Researcher: The target is the bacterial divalent-cation tolerance protein CutA: MKSSEKLCWVYMTAGSLEEAKNIGQKLVEQNLAACVNLLENMTSIYKWEDKLEEGQEVVMIAKTRKTLMPKLIEVVKSHHGYDCPCILELPIQGGNPDFLKWILGETDVKYNPPI

The starting antibody Fv, numbered sequentially along each chain (H: and L:, with target residues unprefixed), is: VH: EVQLVQSGAEVKKPGASVKVSCKASGYSFTRYKMYWVRQAPGQGLEWIGEIRTRSGETNFNEKFKSRATLTVDTSTSTAYLELSSLRSEDTAVYYCARRIFLDYWGQGTLVTVSS VL: DIQMTQSPSSLSASVGDRVTITCKASQNIYSFLAWFQQKPGKAPKGLIYSAKYLLSGVPSRFSGSGSGTDFTLTISSLQPEDFATYYCQQNDDGRFTFGQGTKVEIK

Predicted starting complex, target first:
Amino acid sequence: MKSSEKLCWVYMTAGSLEEAKNIGQKLVEQNLAACVNLLENMTSIYKWEDKLEEGQEVVMIAKTRKTLMPKLIEVVKSHHGYDCPCILELPIQGGNPDFLKWILGETDVKYNPPI
Amino acid sequence: EVQLVQSGAEVKKPGASVKVSCKASGYSFTRYKMYWVRQAPGQGLEWIGEIRTRSGETNFNEKFKSRATLTVDTSTSTAYLELSSLRSEDTAVYYCARRIFLDYWGQGTLVTVSS
Amino acid sequence: DIQMTQSPSSLSASVGDRVTITCKASQNIYSFLAWFQQKPGKAPKGLIYSAKYLLSGVPSRFSGSGSGTDFTLTISSLQPEDFATYYCQQNDDGRFTFGQGTKVEIK
Repeated sequence: MKSSEKLCWVYMTAGSLEEAKNIGQKLVEQNLAACVNLLENMTSIYKWEDKLEEGQEVVMIAKTRKTLMPKLIEVVKSHHGYDCPCILELPIQGGNPDFLKWILGETDVKYNPPI
Repeated sequence: EVQLVQSGAEVKKPGASVKVSCKASGYSFTRYKMYWVRQAPGQGLEWIGEIRTRSGETNFNEKFKSRATLTVDTSTSTAYLELSSLRSEDTAVYYCARRIFLDYWGQGTLVTVSS
Repeated sequence: DIQMTQSPSSLSASVGDRVTITCKASQNIYSFLAWFQQKPGKAPKGLIYSAKYLLSGVPSRFSGSGSGTDFTLTISSLQPEDFATYYCQQNDDGRFTFGQGTKVEIK
């Protein structure tokens, strides 16, 4: 598989469903992801100022090309309310060939964005 | 409960500087950016800029970039806007806000610039 | 910079009327437009994000539509509490640009 055809999941989190929908829609509309799955009711556990804390978040999973990751990260960071948003690349090693081809087709950059 | 409590009203002379504080409570301060918006009397809303609360990295409306400074003190969960070289047209209510859709707002700080 | 132009700048309407406010962007902003409501002496309140989705707690009489450069906010049956100033705001470029506002007054 050509390096331009390497695919990945992008694991992200958002502070609310509204934020997750906004970012997910931006990624799909700009062809930076083929789709974005949103999973509500995620409980995060972390430490802050030496206290164990618990919060509610939304999980976001995008499917895209590895070559689009720098732009995807830039877009998510600028549209995210978090100071340091979780944006993690997970390689796709394989899967249903028809679905993998669909991801490639939806992320094929055919239009130069307006400047 | 998320709260953003701003410092009290200020009266300044042209050429002076003002520093408005925004104290956050009810959430992990360093997880979210802080946004600043102002509104002159009888006028619309004007975005000033944003700051990443952990790194201190800022993004400004070009109109304010030369005169505005955004800072944070993570030990007190407080964000600051400093605006220098004040003019009468800087008379406005200054707001801090937390989320990308500006859903969590401070109560506003009136800054009056008059000779 | 992206310019946001609202129309009308003000309107008068009666309770129960259908009200439509428009917002035009100077360039394609896709669907990255929010609507805000502001009452005198209060901070603005978010209504709609991504052109069409209602924020939590916003009544279903509010709706938004549009993409690209042309957007509308509709109030299907105006209520007494809806007399306020409404602002659109783009957030496509990581910078916020507000429209000039539309004041909705009682007729």

Modeller: All structures and binding changes here are computed predictions, unconfirmed by measurement.

Researcher: The backbone of H:R54 hydrogen-bonds to D83, and L:S50 bonds to N22. Any binding penalty from H:R54→Y with L:S50→T?

Modeller: None predicted, and no bonus either, so neither is kept. The tyrosine trades the D83 bond for packing on W48, while the threonine's hydroxyl holds N22 and it also touches Q25.

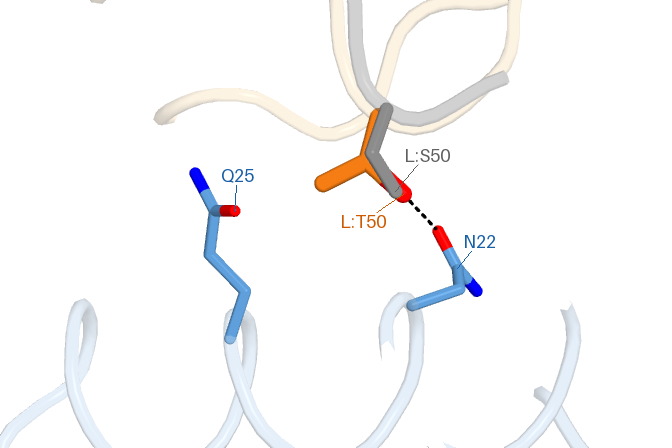
L:S50→T beside N22 and Q25, with the old side chain gray, the new one orange and target residues blue. Each close-up shows one of several predicted models, with close polar atoms joined by dashes; the text follows the consensus of the predictions, so the two can differ.

Researcher: L:Y30 in CDR-L1 rests against E29 and Q30. Should L:Y30→A be considered a gain-of-binding variant?

Modeller: No, the predicted loss is large, and no reliable bound structure emerges. A methyl group probably cannot replace the ring's broad contact with that helix.

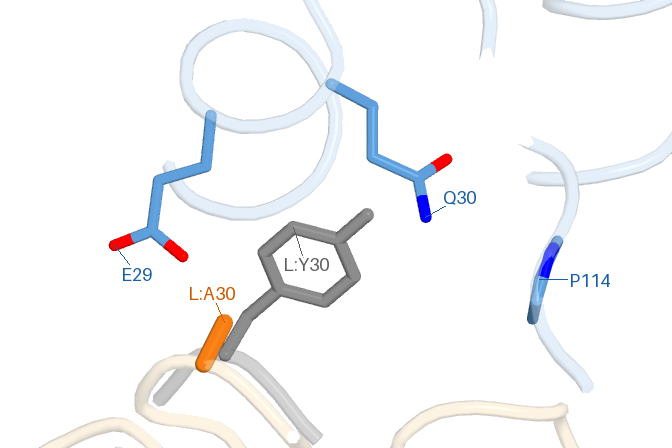
L:Y30→A with E29, Q30 and P114.

Researcher: H:T53 bonds to D83 through its backbone, H:S55 grazes D83, and L:D92 salt-bridges K26. Is the variant with H:T53→V, H:S55→N and L:D92→W a stronger binder than the working design?

Modeller: No, it is predicted to be far weaker, with its placement uncertain. Losing the charge partner for K26 may matter, but the three effects cannot be separated.

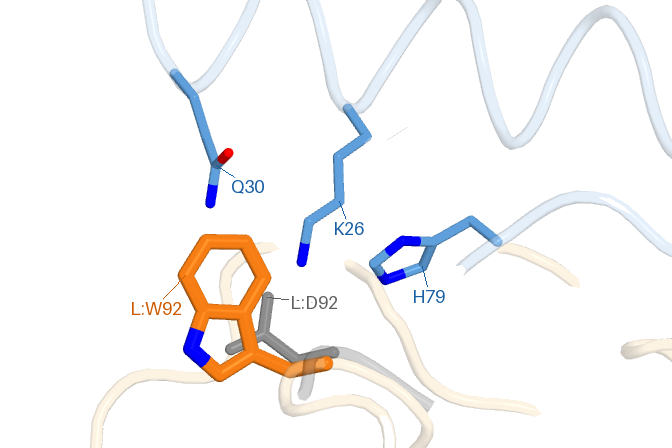
L:D92→W, overlaid on the earlier pose, with K26, Q30 and H79.

Researcher: H:R31 salt-bridges E57 and contacts Y46, Y82 and D83, while H:R54 bonds to D83. Would ordering H:R31→E with H:R54→I give me a better binder than I have now?

Modeller: No, a much worse one is expected, without a trustworthy pose. Glutamate would face the acidic E57, so repulsion is plausible, though isoleucine may contribute.

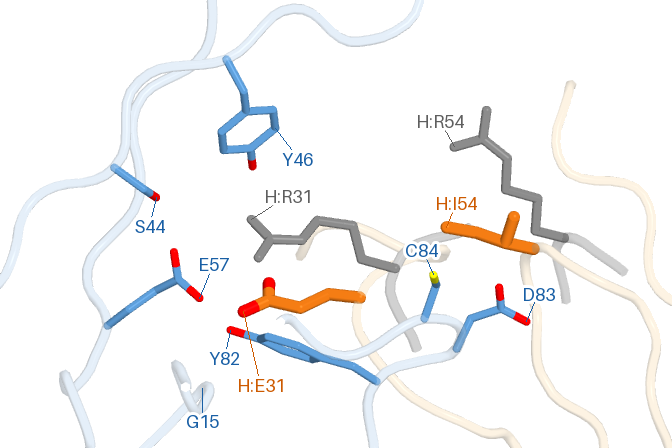
H:R31→E and H:R54→I, overlaid on the earlier pose, with Y46, E57, Y82 and D83.

Researcher: H:K33 bonds to the backbone of K77, H80 and G81, and L:S31 to Q25 and E29. Any penalty from H:K33→M with L:S31→N?

Modeller: Yes, a large predicted penalty, and the binding geometry is unresolved. Methionine lacks an amino group to donate to backbone carbonyls, which may explain part of it.

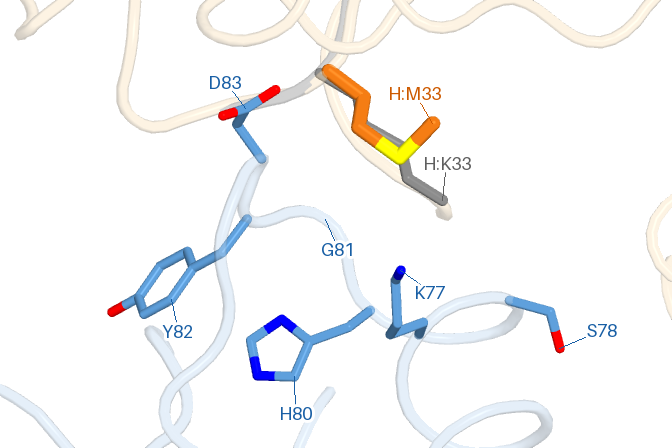
H:K33→M with K77, H80 and G81.

Researcher: L:Y53 only brushes Q25, and L:D93 in CDR-L3 has no consistent contact. Does L:Y53→N with L:D93→G gain binding?

Modeller: Yes, a gain is predicted, and this becomes the working design. Asparagine hydrogen-bonds to Q25 and the glycine backbone to H79, although L:D92 loses its backbone bond to K26. Glycine may let the loop settle closer, but either substitution could be responsible.

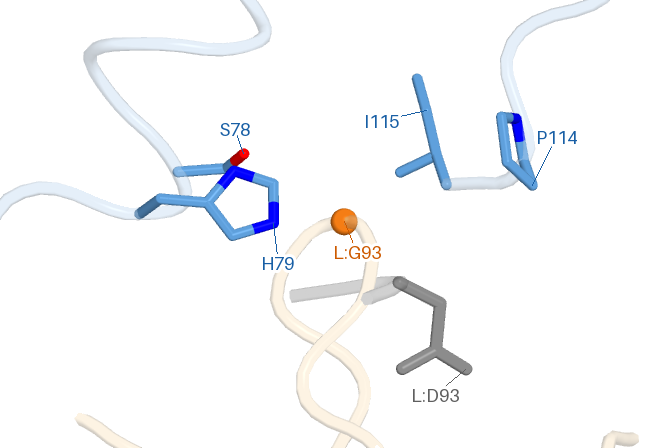
L:D93→G with S78 and H79.

Researcher: L:N91 and L:G93 both make backbone bonds to H79. Is the L:N91→K, L:G93→F variant stronger than the working design?

Modeller: No, weaker in the prediction. Both H79 bonds disappear: lysine reaches the S78 backbone instead, and phenylalanine finds no lasting partner. A positive charge near K26 may also be unwelcome.

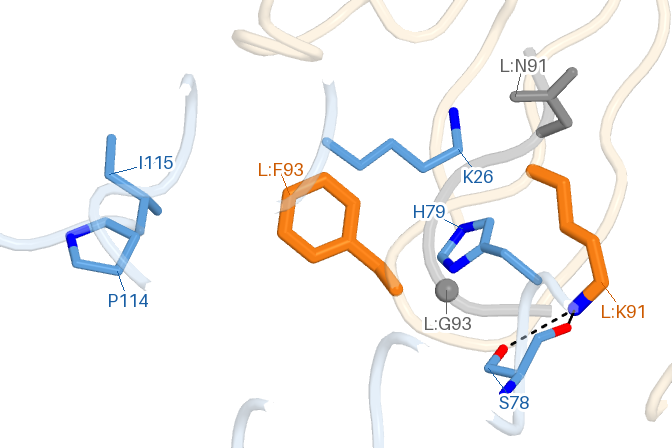
L:G93→F and L:N91→K with K26, S78 and H79.

Researcher: H:S55 skims D83, the framework residue L:Y49 lies against E18, K21 and N22, and L:G93 bonds to H79. Would ordering H:S55→I, L:Y49→Q and L:G93→W give me a better binder?

Modeller: No, the model gives a far worse one and cannot place it confidently. Bulk at L:93 or the missing ring at L:49 could be the cause, but neither is isolated.

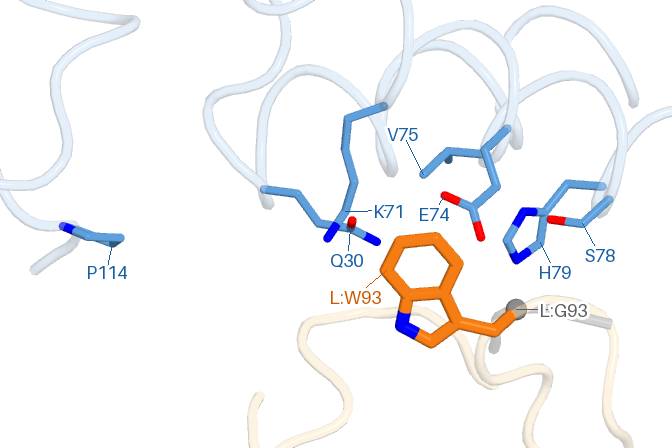
L:G93→W with Q30, S78 and H79.

Researcher: H:R52 in CDR-H2 hydrogen-bonds to the backbone of K77 and D83. Any penalty from H:R52→G?

Modeller: None; it is a predicted bonus, and it is carried forward. Glycine hardly contacts D83, but H:S55 now bonds to it through both backbone and side chain. Removing the long arginine apparently lets the loop fit around that aspartate.

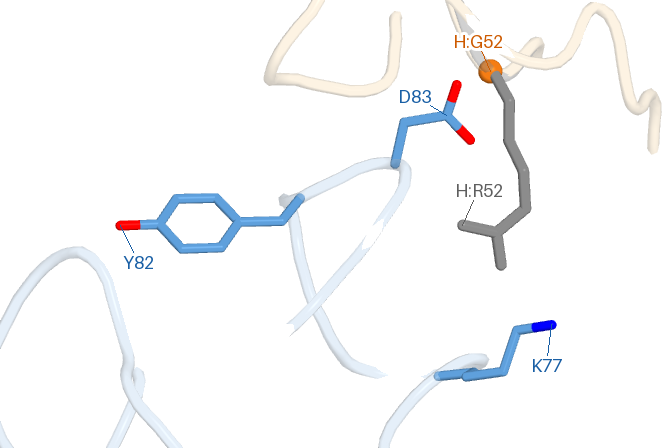
H:R52→G with K77, Y82 and D83.

Researcher: H:K33 still holds the backbone of K77, H80 and G81. Should H:K33→Y count as a gain-of-binding variant?

Modeller: No, it is predicted to lose binding. Tyrosine keeps the G81 backbone bond and packs on Y82 and D83, but gives up K77 and H80, while H:R99 shifts from S16 to the K77 and S78 backbone. Together with the methionine variant, this suggests the site prefers lysine's charged tip to packing.

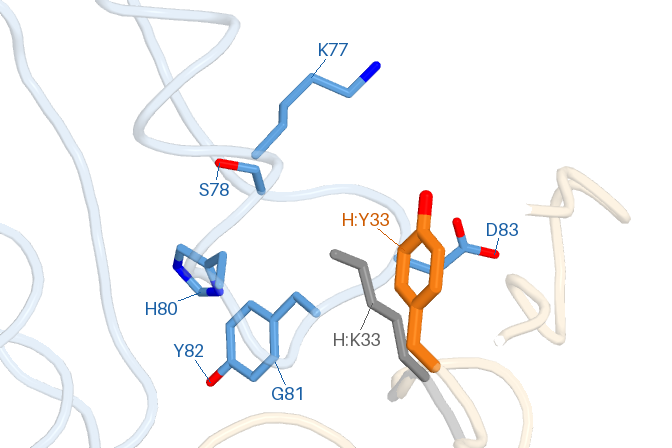
H:K33→Y with K77, H80, G81, Y82 and D83.

Researcher: L:F32 now sits on K26 and Q30, L:Y49 on E18, K21 and N22, and L:G93 bonds to H79. Is the variant with L:F32→D, L:Y49→K and L:G93→H stronger?

Modeller: No, it is modelled as weaker. Aspartate gains a K26 salt bridge and an H79 bond, but lysine makes no stable contact and histidine only fleeting ones. Neighbouring packing on E18 and N22 also goes. The new polar bonds seemingly cannot repay those losses.

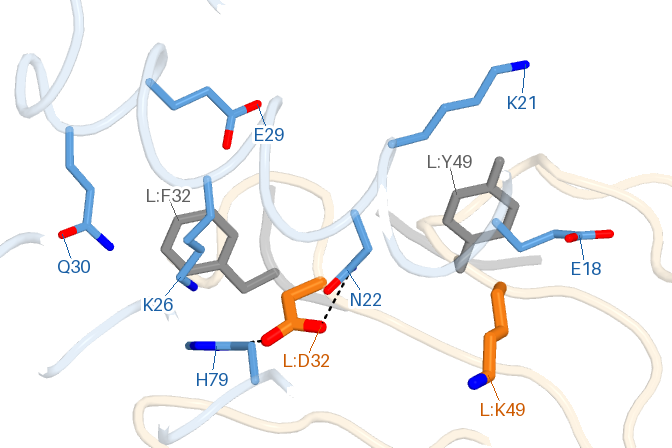
L:F32→D and L:Y49→K with E18, K21, N22, K26 and H79.

Researcher: H:R99 in CDR-H3 bonds to S16, and the L:N91 backbone to H79. Would ordering H:R99→K with L:N91→D give me a better binder?

Modeller: Yes, a better one is expected, and both join the working design. Lysine packs on G81, while aspartate keeps the H79 bond and salt-bridges K26. That charge pairing fits the poorer result with lysine at L:91, though neither variant changes that position alone.

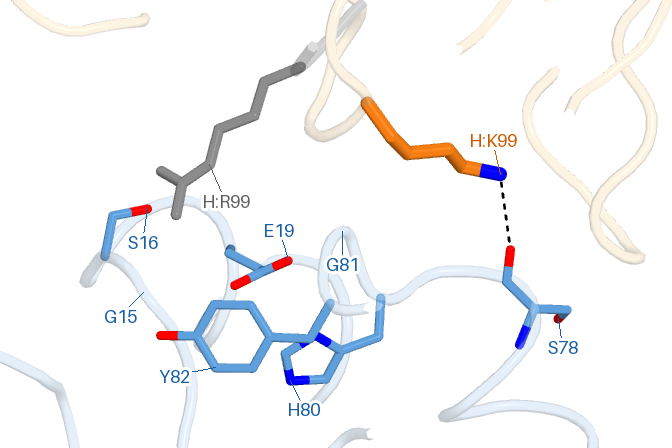
H:R99→K with S16 and G81.

Researcher: H:I100 has no persistent target contact at this point. Any penalty from H:I100→G?

Modeller: None predicted, and no bonus, so the working design stands. Glycine just grazes E19 and G81, and H:K33 gains packing on D83. The isoleucine side chain appears dispensable.

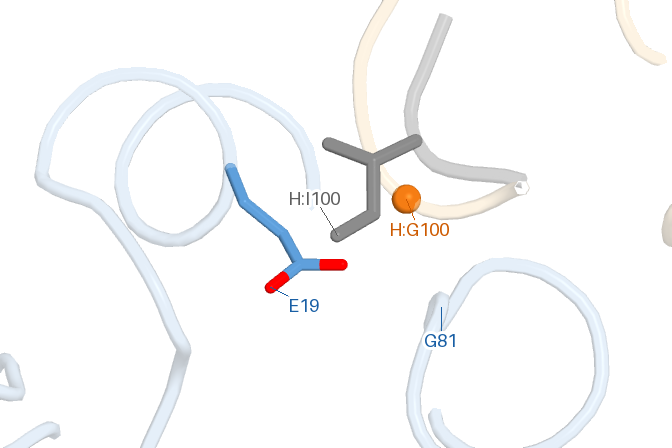
H:I100→G with E19 and G81.

Researcher: H:S28 lightly touches W48 and E53, and H:F101 packs on N22. Does combining H:S28→T and H:F101→V with that same H:I100→G gain binding?

Modeller: Yes, it gains in the prediction, and all three are kept. Threonine packs on W48 and bonds to E53, valine nestles against E18, E19 and N22, and H:L102 reaches S16, although L:D91 loses its K26 salt bridge. Since glycine alone was neutral, the gain probably involves threonine or valine, perhaps through a more compact CDR-H3.

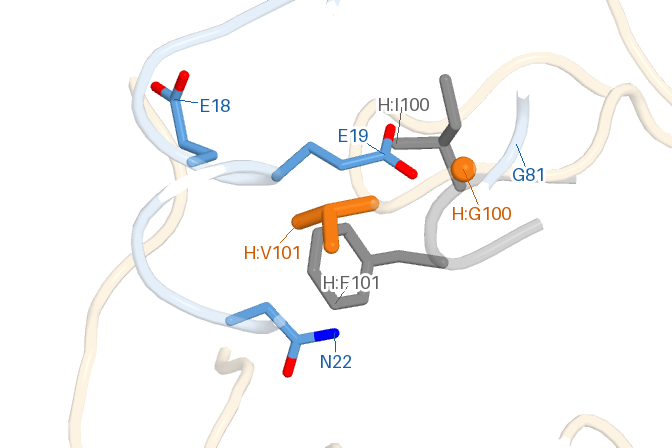
H:F101→V and H:I100→G with E18, E19, N22 and G81.

Researcher: H:G52 lies just by D83, L:F32 covers K26, E29 and Q30, and L:Y49 covers E18 and N22. Is the variant with H:G52→D, L:F32→L and L:Y49→F stronger?

Modeller: No, far weaker by prediction. Aspartate puts a like charge beside D83, and H:S55 loses its bonds there. Leucine retains only K26, whereas phenylalanine preserves the tyrosine's packing. Repulsion and the smaller L:32 footprint are the likelier causes.

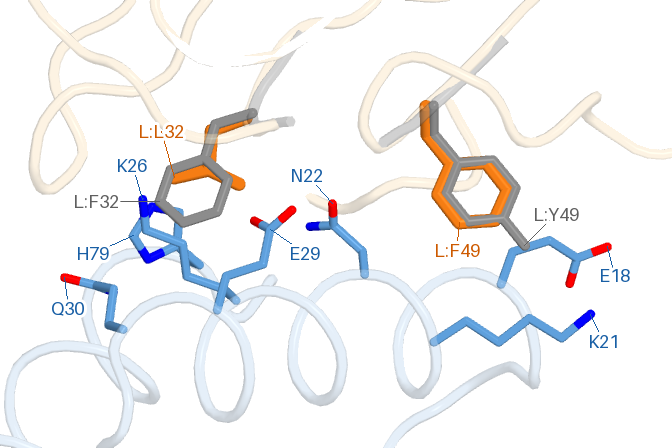
L:F32→L and L:Y49→F with E18, N22, K26, E29 and Q30.

Researcher: H:G56 is in marginal contact with D83, and L:S50 bonds to N22. Would ordering H:G56→K with L:S50→R give me a better binder?

Modeller: No, a worse one is predicted. Lysine remains peripheral. Arginine lies along K21, N22 and Q25 and bonds to Q25, but L:Y30 comes off E29 and Q30, and L:S31 loses its backbone bond to E29. Its bulk may displace CDR-L1.

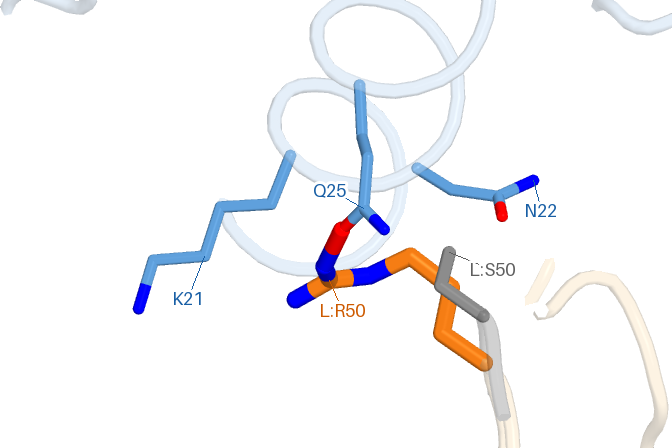
L:S50→R with K21, N22 and Q25.

Researcher: H:R31 engages Y46, E57, Y82 and D83, while H:G56 scarcely reaches D83. Any penalty from H:R31→Q with H:G56→I?

Modeller: No predicted penalty or bonus, so neither is adopted. Glutamine keeps the Y82 packing and D83 backbone bond but drops Y46 and E57, and isoleucine adds little contact. The salt bridge therefore looks optional, which suggests the earlier glutamate variant suffered from more than its loss.

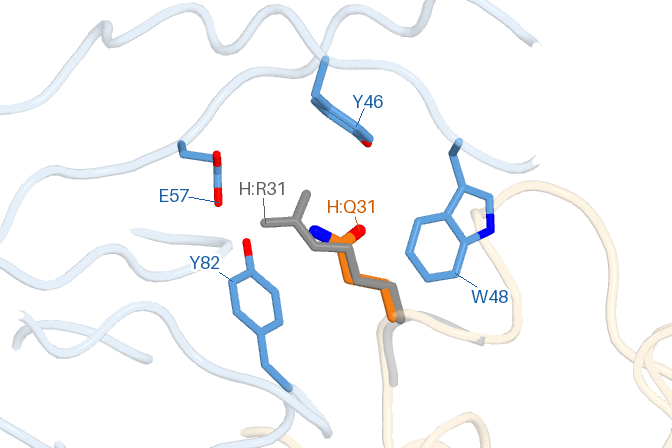
H:R31→Q with Y46, E57 and Y82.

Researcher: H:R31 has those same partners, the H:T53 backbone bonds to D83, and L:S50 to N22. Should H:R31→K with H:T53→R and L:S50→H be considered a gain-of-binding variant?

Modeller: No, the computed binding falls. Lysine reproduces the old contacts and the new arginine keeps the backbone bond, but H:S55 releases D83 and H:R54 leaves W48. Histidine swaps N22 for Q25, K26 and E29. Crowding at H:53 or L:50 seems the likelier explanation.

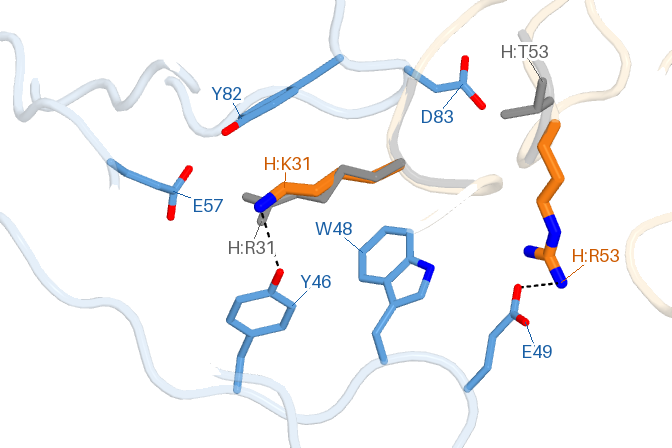
H:R31→K and H:T53→R with Y46, W48, E57, Y82 and D83.

Researcher: Which design is best overall?

Modeller: The one carrying H:S28→T, H:R52→G, H:R99→K, H:I100→G, H:F101→V, L:Y53→N, L:N91→D and L:D93→G. It is predicted to bind far better than the start, with a confidently modelled interface: VH: EVQLVQSGAEVKKPGASVKVSCKASGYTFTRYKMYWVRQAPGQGLEWIGEIGTRSGETNFNEKFKSRATLTVDTSTSTAYLELSSLRSEDTAVYYCARKGVLDYWGQGTLVTVSS VL: DIQMTQSPSSLSASVGDRVTITCKASQNIYSFLAWFQQKPGKAPKGLIYSAKNLLSGVPSRFSGSGSGTDFTLTISSLQPEDFATYYCQQDDGGRFTFGQGTKVEIK

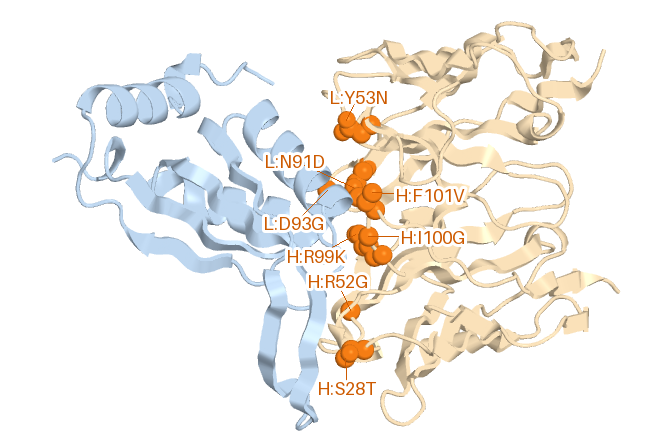
The final complex, with the target pale blue, the binder pale orange and side chains that differ from the start as orange spheres.

Researcher: What does this target want from a binder?

Modeller: Around K77 to D83, the predictions favor lysine at H:33 to bond to the target backbone, and glycine at H:52 so that H:S55 can hold D83. H:31 packs on Y82, where arginine serves and glutamine is tolerated, and H:T28 meets W48 and E53.

Along the helix from E18 to Q30, they favor aromatic rings at L:30, L:32 and L:49, most clearly L:Y30, with a small hydroxyl side chain at L:50 for N22. Valine at H:101, lysine at H:99, aspartate at L:91 and glycine at L:93 also appear suitable, though each arrived with other changes.

They disfavor acids facing E57 or D83 and bulky residues at L:50 or L:93, although that evidence comes from combined substitutions. A new bond is a poor trade when it costs the neighbouring loops their fit.